The target is an XRE family transcriptional regulator from bacteria, possibly a single domain of it: MSQRIKLPPLVSLVRLREGRGLDQRGLAAELGVSPGAVAQWERGYNLPGTDNLLALANLFGCSVDTVLGREPPTVSS

The starting binder is an antibody Fv: VH: EVQLVESGGGLIQPGGSLRLSCAASGLILRVSSASWVRQAPGKGLEWVSVLFITGKTNYAGSVKGRFTISRDNSKNTLYLQMNSLRAEDTAVYYCARSFASAGMDVWGQGTTVTVSS VL: DIQMTQSPSSLSASVGDRVTITCRASQSSEFYVNWYQQKPGKAPKLLIYATDKLQSGVPSRFSGSGSGTDFTLTISSLQPEDFATYYCQQLSNSLRLTFGPGTKVDIK

Here is the predicted structure of the unmutated complex.
Amino acid sequence: MSQRIKLPPLVSLVRLREGRGLDQRGLAAELGVSPGAVAQWERGYNLPGTDNLLALANLFGCSVDTVLGREPPTVSS
Amino acid sequence: EVQLVESGGGLIQPGGSLRLSCAASGLILRVSSASWVRQAPGKGLEWVSVLFITGKTNYAGSVKGRFTISRDNSKNTLYLQMNSLRAEDTAVYYCARSFASAGMDVWGQGTTVTVSS
Amino acid sequence: DIQMTQSPSSLSASVGDRVTITCRASQSSEFYVNWYQQKPGKAPKLLIYATDKLQSGVPSRFSGSGSGTDFTLTISSLQPEDFATYYCQQLSNSLRLTFGPGTKVDIK
């Protein structure tokens, strides 16, 4: 296990976050993580842990699969 | 309308325990970061504890090990369990939440805790 | 831990004056500074979030600025309802919140 595989950028998270008017620092403050951690998730250098994924899904009112970009977001109201 | 209502304050002797409650309406605490903030008579604001939307918690050094923040999602209520109370814990205790902006945009009216022999 | 200071601790000003309040952190944080107004017997009210963004319902005479360790709240033309105590607040990189000690603004 010599190096991490870079993942595709998590474009779905960027879109969900921007749709709520949040920047990376604002999202980080809500989650209790560093802004750098959010940036790494969105750029594909790391994945959110399970607790962060569940919090994101709850915050955005969507599935974990939607946060990960595996399915499109449903219309929220 | 969005509202936070604190309760559970009172007069207690040093070494005693109290549990404060903060009932939320018009907002969902599960998707908000929430804090307890206190203000001693004639003094400034002092942050006490935070519960992030991930369930992570943090505490001011002066209360760590004595106070516990928690949330009951089914009741949409935030709690502060305060043990081993001291005279210097005497204050008005506010609950406050942040959403989307990391600023505390909703505050309760406060509940008063007096620790006195 | 970040320690926050505010300057001045108190001031007297007249209606129409430009008022500037500064907040200094003992070390920088990756997180924003927020500003709150508090009147006696009342809960604090958010004025400025994310260092320079105006909270909904707050008059445009309030503004915030700053970076690093130095932050400023400005009231461009003081009004009678602005006599209050003002607090800055920041989340540290260790995920602790800290308020400044407050600045009391009194009518002259």
């Amino acid at each position: 296990m010599s190096q991490r595989i870079k993942l595709p950028p998590l474009v779905s998270l960027v879109r969900l976050r921007e749709g709520r008017g949040l920047d990376q620092r604002g999202l980080a403050a809500e989650l209790g993580v560093s802004p750098g951690a959010v940036a790494q998730w969105e750029r594909g250098y790391n994945l959110p842990g399970t607790d962060n994924l569940l919090a994101l899904a709850n915050l955005f009112g969507c599935s974990v699969d939607t946060v990960l970009g595996r399915e499109p977001p449903t219309v929220s109201s | 309308e969005v509202q936070l209502v604190e309760s559970g304050g009172g007069l207690i002797q040093p070494g005693g325990s109290l549990r404060l409650s903060c009932a939320a309406s018009g907002l969902i605490l599960r998707v908000s970061s929430a804090s307890w903030v206190r203000q001693a008579p004639g003094k400034g604001l002092e942050w006490v504890s935070v519960l992030f939307i991930t369930g992570k918690t943090n505490y001011a050094g002066s209360v760590k090990g004595r106070f516990t923040i928690s949330r009951d999602n089914s009741k949409n209520t935030l709690y502060l369990q305060m043990n081993s109370l001291r005279a210097e814990d005497t204050a008005v205790y506010y609950c406050a939440r942040s959403f989307a902006s990391a600023g505390m945009d909703v505050w309760g009216q406060g509940t008063t805790v007096t620790v006195s022999s | 831990d970040i320690q926050m200071t505010q300057s001045p601790s108190s001031l007297s000003a007249s209606v129409g004056d430009r008022v500037t309040i500064t907040c200094r952190a003992s070390q920088s944080s990756e997180f924003y500074v927020n500003w709150y107004q508090q009147k006696p017997g009342k809960a604090p009210k958010l004025l400025i979030y994310a260092t320079d963004k105006l909270q909904s319902g707050v008059p445009s005479r309030f503004s915030g600025s700053g970076s690093g360790t130095d932050f400023t709240l400005t009231i461009s033309s003081l009004q009678p309802e602005d006599f209050a105590t003002y607090y800055c607040q920041q989340l540290s990189n260790s995920l602790r919140l800290t308020f400044g000690p407050g600045t009391k603004v009194d009518i002259k």

The site centres on the target's stretch from Leu22 to Pro35, where helical residues including Ala29, Glu30 and Leu31 lead into a loop at Gly32. A second helical patch supplies Asp51, Asn52, Ala55, Asn58 and Leu59. Binder residues carry the prefix H: (heavy chain) or L: (light chain), target residues carry none, and numbering is sequential along each chain. All structures and changes in binding described here are computed, not measured.

## Heavy position 31

Problem: What does H:V31S, in CDR-H1, do to the starting design?

Solution: The variant is predicted to bind more tightly, and the swap is kept. H:Val31 rests against Asn58 and Leu59, whereas the smaller serine only grazes them and Glu30. Meanwhile, H:Phe99 gains contact with Leu22 and Glu30, so the benefit may be partly indirect.

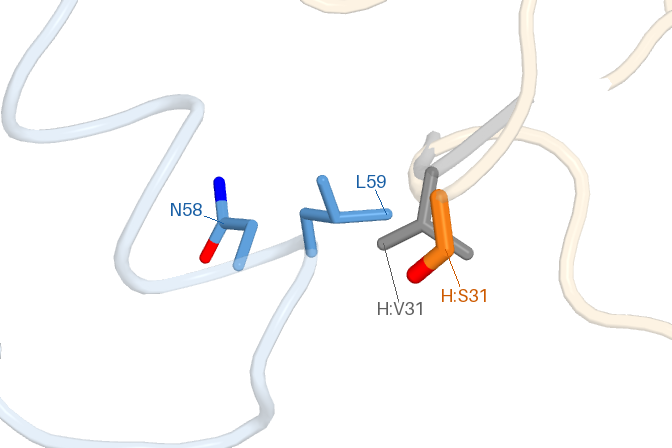
H:V31S beside Asn58 and Leu59, with the old side chain gray, the new one orange and target residues blue. These views use one predicted model apiece and draw its polar contacts as dashes; the discussion ignores those that don't recur across predictions.

## Heavy position 99

Problem: What follows when H:F99G removes a ring from CDR-H3?

Solution: The modelled interaction gets stronger, making this the best design so far. Glycine gives up the packing against Leu22 and Glu30 and a backbone hydrogen bond to Glu30. H:Ser33 and H:Ile53 also lose backbone bonds to Glu30. In exchange, the H:Ser101 backbone bonds to Glu30 and H:Ala102 meets Ala29, suggesting that glycine lets the loop settle differently.

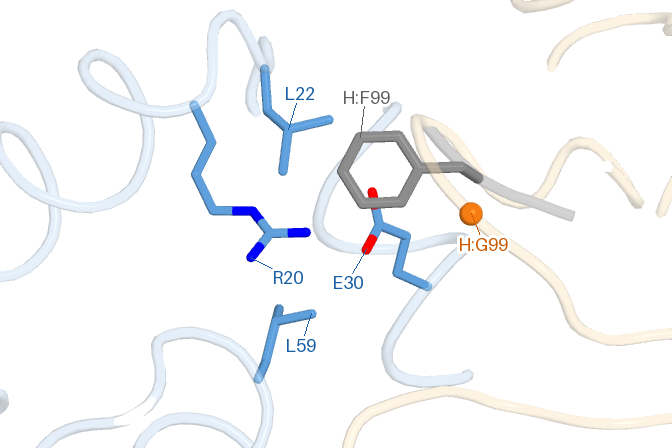
H:F99G with the target's Arg20, Leu22, Glu30 and Leu59.

## Heavy position 52

Problem: How does H:F52L fare in CDR-H2?

Solution: It is expected to hurt greatly and is dropped. H:Phe52 covers Leu31 and Gly32, but leucine reaches only Gly32. H:Thr54 also leaves Asn52, although H:Ile53 picks up Leu31 and Asn58. A broad ring probably fits better over the surface that the target's glycine leaves open.

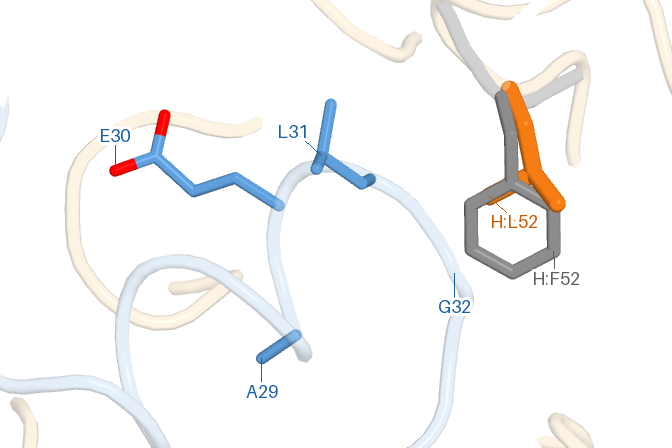
H:F52L against the target's Ala29 through Gly32.

## Light position 95

Problem: What is the effect of L:L95I, an exchange of isomers in CDR-L3?

Solution: This variant is predicted to bind more weakly, so leucine stays. Both side chains lie against Gly32, and the contacts do not explain the difference.

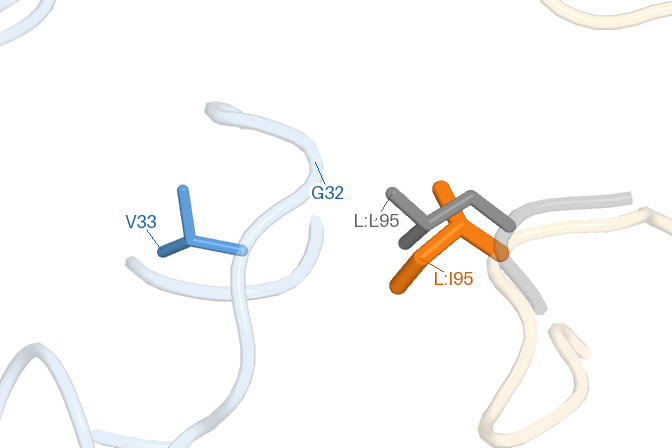
L:L95I near the target's Gly32 and Val33.

## Heavy position 101

Problem: What happens with H:S101G in CDR-H3?

Solution: The modelled interaction gets much weaker, and serine is retained. The backbone hydrogen bond to Glu30 disappears, leaving glycine just brushing Gly26, while H:Thr54 shifts from Asn52 to Leu31. Because the lost bond comes from the backbone, serine's side chain may serve to shape the loop.

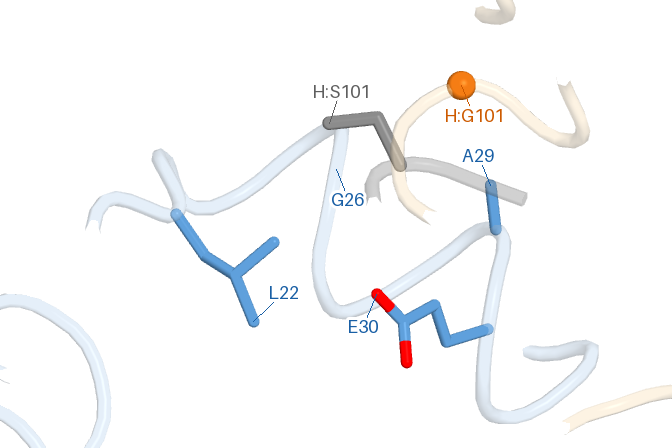
H:S101G with the target's Leu22, Gly26, Ala29 and Glu30.

## Heavy positions 53 and 99

Problem: How does H:I53E/H:G99D, adding acids to CDR-H2 and CDR-H3, turn out?

Solution: By the model, the variant is far less likely to bind, and both swaps are discarded. Beforehand, H:Ile53 contacts Ala55 and Leu59, and H:Gly99 skims Glu30. Afterwards, the binder cannot be placed reliably. Charge on a nonpolar patch and repulsion from Glu30 are both plausible causes, but neither is isolated.

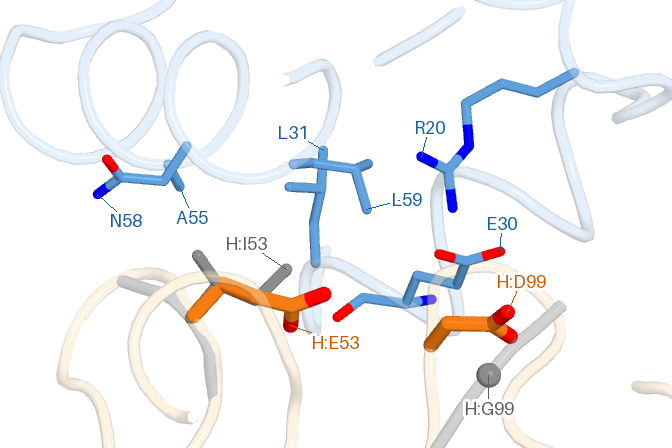
H:I53E/H:G99D laid onto the earlier design's pose, near the target's Arg20, Glu30, Ala55 and Leu59.

## Heavy position 53

Problem: What does H:I53L change in CDR-H2?

Solution: Predicted binding is about the same, so isoleucine remains. Leucine keeps Leu59 and trades Ala55 for Glu30 and Leu31. Either branched hydrocarbon seems to suit this largely nonpolar patch.

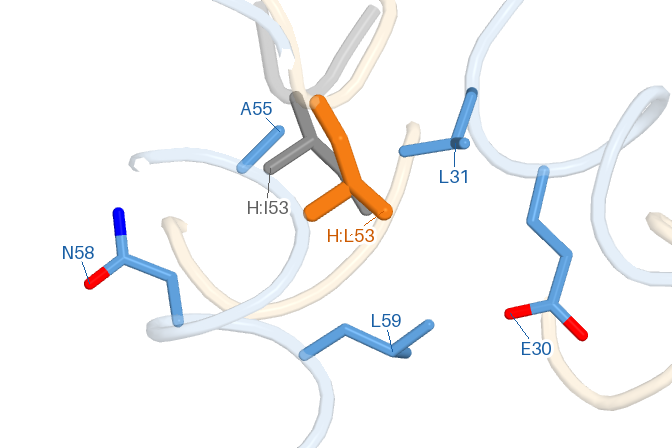
H:I53L among the target's Glu30, Leu31, Ala55, Asn58 and Leu59.

## Light positions 31 and 32

Problem: What comes of altering neighbouring CDR-L1 rings with L:F31Y/L:Y32W?

Solution: The pair is expected to hurt badly and is not kept. Both positions preserve their contacts, and L:Tyr31 adds a hydrogen bond to the Val33 backbone. However, H:Ser101 loses Glu30 and H:Ala102 loses Ala29, while H:Ser33 gains bonds to Glu30. The added bulk may unseat CDR-H3, though neither swap can be blamed alone.

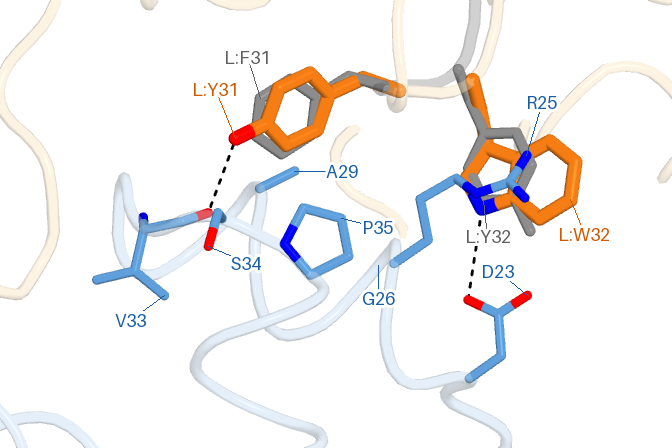
L:F31Y/L:Y32W with target residues including Asp23, Arg25, Ala29, Val33 and Pro35.

## Heavy position 101 again

Problem: How does a long, charged side chain, H:S101R, behave in CDR-H3?

Solution: The variant is predicted to bind far more weakly and is set aside. Arginine makes only glancing contact with Leu22. The backbone bond to Glu30 goes, as does the contact of H:Ala102 with Ala29. New bonds to Glu30 from H:Ser33 and H:Ile53 apparently cannot compensate.

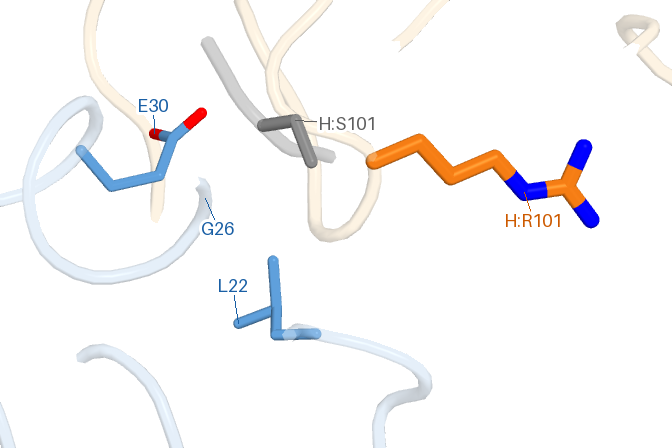
H:S101R near the target's Leu22, Gly26 and Glu30.

## Light position 30

Problem: What results from shortening a CDR-L1 acid with L:E30D?

Solution: The modelled interaction is essentially unchanged, and glutamate stays. Both residues touch Pro35 and hydrogen-bond to Arg25 through their backbone, which may be why length matters little. H:Thr54 loses Asn52 at no evident cost.

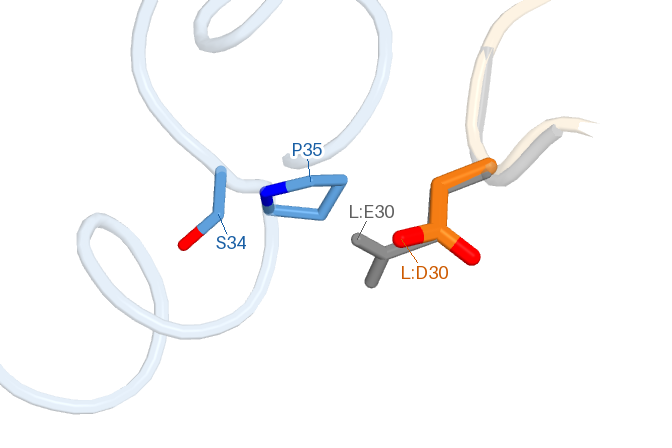
L:E30D beside the target's Ser34 and Pro35.

## Light position 31

Problem: How does CDR-L1 respond to L:F31L?

Solution: Binding becomes much less likely, by the model, so the swap is rejected. L:Phe31 spans Ala28, Ala29 and Pro35, while the leucine variant yields no trustworthy arrangement of the complex. These small nonpolar target residues may need a flat ring to bridge them.

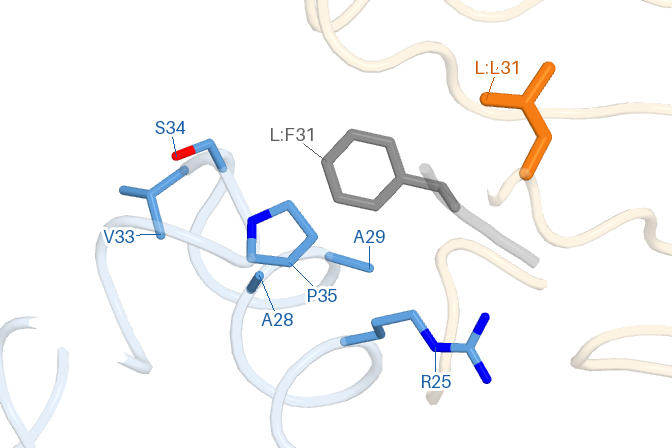
L:F31L with target residues including Ala28, Ala29 and Pro35.

## Heavy position 30

Problem: What does H:R30W do in CDR-H1?

Solution: The modelled interaction gets far weaker, and arginine is retained. Tryptophan leans on Asn58 in place of arginine's hydrogen bond. H:Ser31 loses a bond it now makes to the Asn58 backbone, and H:Ser101 and H:Ala102 let go of Glu30 and Ala29. Despite gains at H:Ser33 and H:Ile53, the rigid ring seems to disturb the heavy chain's fit.

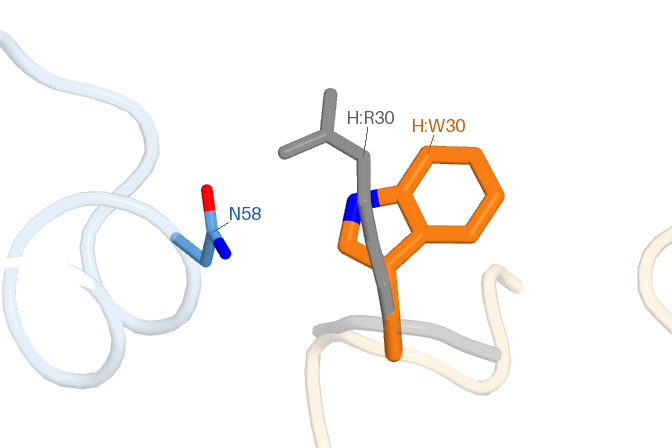
H:R30W next to the target's Asn58.

## Heavy position 52 and light position 95

Problem: What happens when H:F52W/L:L95F enlarges side chains in CDR-H2 and CDR-L3?

Solution: The variant is predicted to bind more tightly and becomes the best design so far. H:Trp52 keeps Leu31 and Gly32 and adds Glu30, while L:Phe95 extends from Gly32 to Val33. H:Ser33 loses its bond to the Glu30 backbone. Wider aromatic cover around Gly32 is a likely reason for the gain, which can only be credited to the pair.

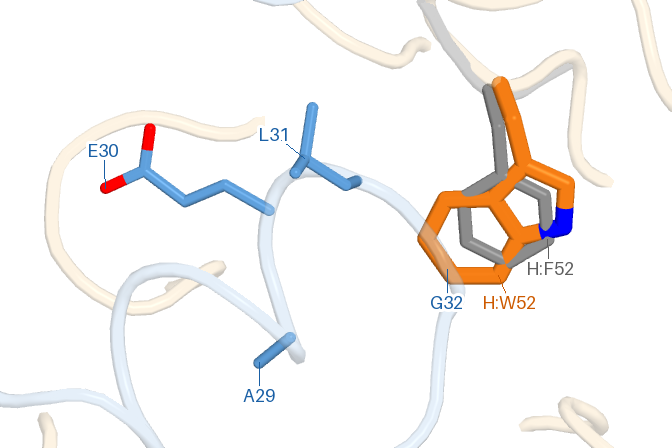
H:F52W against the target's Ala29 through Gly32.

## Light position 31 again

Problem: With those two rings in place, how does L:F31L fare?

Solution: It is again expected to hurt greatly and is dropped. Phenylalanine still sits on Ala28, Ala29 and Pro35, and with leucine the model finds no dependable placement. The new rings apparently do not replace this one.

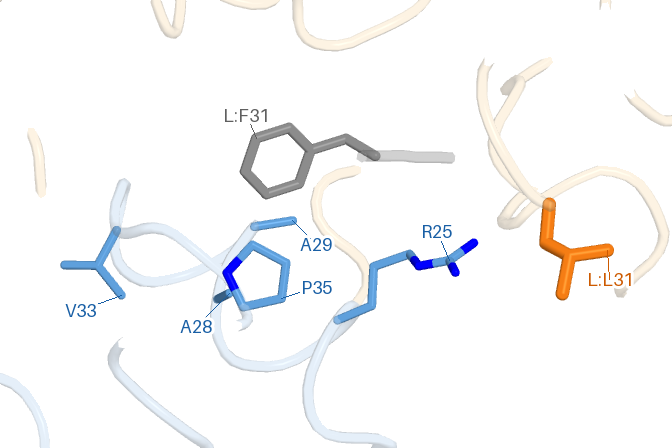
L:F31L laid onto the earlier design's pose, near the target's Ala28, Ala29 and Pro35.

## Heavy position 99 again

Problem: What follows from placing a neutral amide in CDR-H3 with H:G99N?

Solution: This variant is predicted to bind much more weakly, so glycine stays. Like glycine, asparagine hardly engages Glu30, and it only brushes Arg20. H:Ala100 gains a backbone bond to Glu30, but H:Ala102 comes off Ala29. The loop may depend on glycine's small size or backbone freedom.

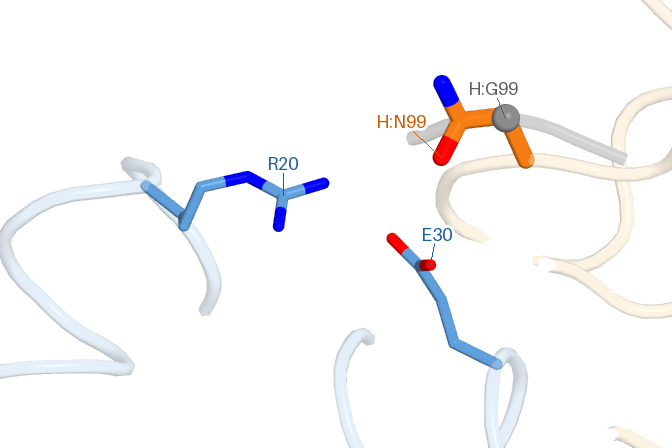
H:G99N with the target's Arg20 and Glu30.

## Threonine at heavy position 31

Problem: What does the extra methyl group of H:S31T do in CDR-H1?

Solution: Predicted binding holds roughly level, and serine is kept. Threonine rests against Asn58 instead of hydrogen-bonding to its backbone, which suggests that this bond is replaceable.

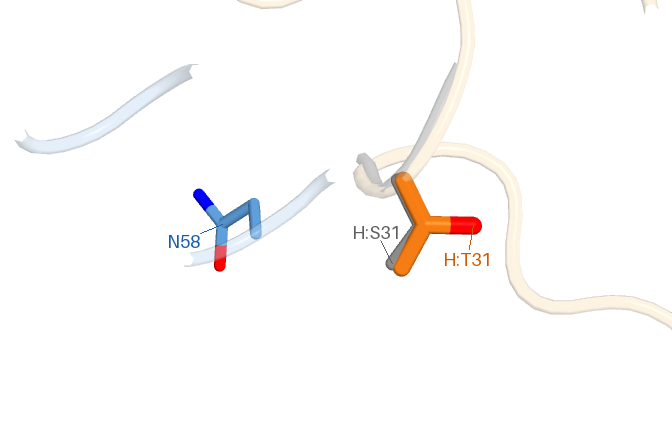
H:S31T beside the target's Asn58.

## Phenylalanine at heavy position 31

Problem: What about a ring there, H:S31F?

Solution: The modelled interaction gets weaker, and the swap is not adopted. Phenylalanine also trades the hydrogen bond for packing against Asn58, while H:Ser33 gains a bond to the Glu30 backbone and H:Ile53 reaches Leu31. With valine also behind serine, and threonine level, a small polar residue seems best suited beside Asn58.

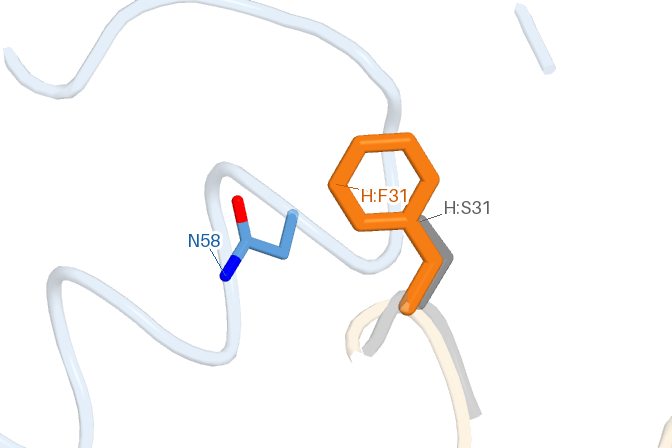
H:S31F beside the target's Asn58.

## The resulting design

The best design overall carries H:V31S/H:F52W/H:F99G/L:L95F: VH: EVQLVESGGGLIQPGGSLRLSCAASGLILRSSSASWVRQAPGKGLEWVSVLWITGKTNYAGSVKGRFTISRDNSKNTLYLQMNSLRAEDTAVYYCARSGASAGMDVWGQGTTVTVSS VL: DIQMTQSPSSLSASVGDRVTITCRASQSSEFYVNWYQQKPGKAPKLLIYATDKLQSGVPSRFSGSGSGTDFTLTISSLQPEDFATYYCQQLSNSFRLTFGPGTKVDIK

It is predicted to bind far more tightly than the start, and its interface is modelled with confidence.

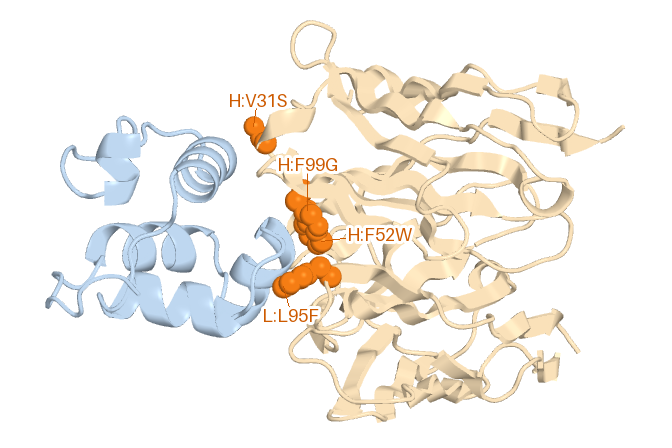
The whole final complex, with the target pale blue, the binder pale orange and side chains that differ from the start as orange spheres.

## What this target wants

The predictions favor aromatic rings over the target's small residues: L:Phe31 across Ala28, Ala29 and Pro35, and H:Trp52 together with L:Phe95 around Gly32. In CDR-H3 they favor H:Gly99 and H:Ser101, with the loop's backbone bonding to Glu30 and H:Ala102 against Ala29. On the second patch they favor H:Arg30 and serine or threonine at heavy position 31 near Asn58, plus isoleucine or leucine at heavy position 53 against Leu59. L:Tyr32 contacts Asp23 and Arg25, and either acid serves at light position 30.

The predictions argue against leucine at light position 31 or heavy position 52, isoleucine at light position 95, and rings at heavy positions 30, 31 or 99. They also disfavor paired acids at heavy positions 53 and 99, and enlarging both CDR-L1 rings together. New hydrogen bonds alone are a poor guide: every variant that pulls H:Ser101 off Glu30 or H:Ala102 off Ala29 is predicted to bind much more weakly, whatever it gains elsewhere.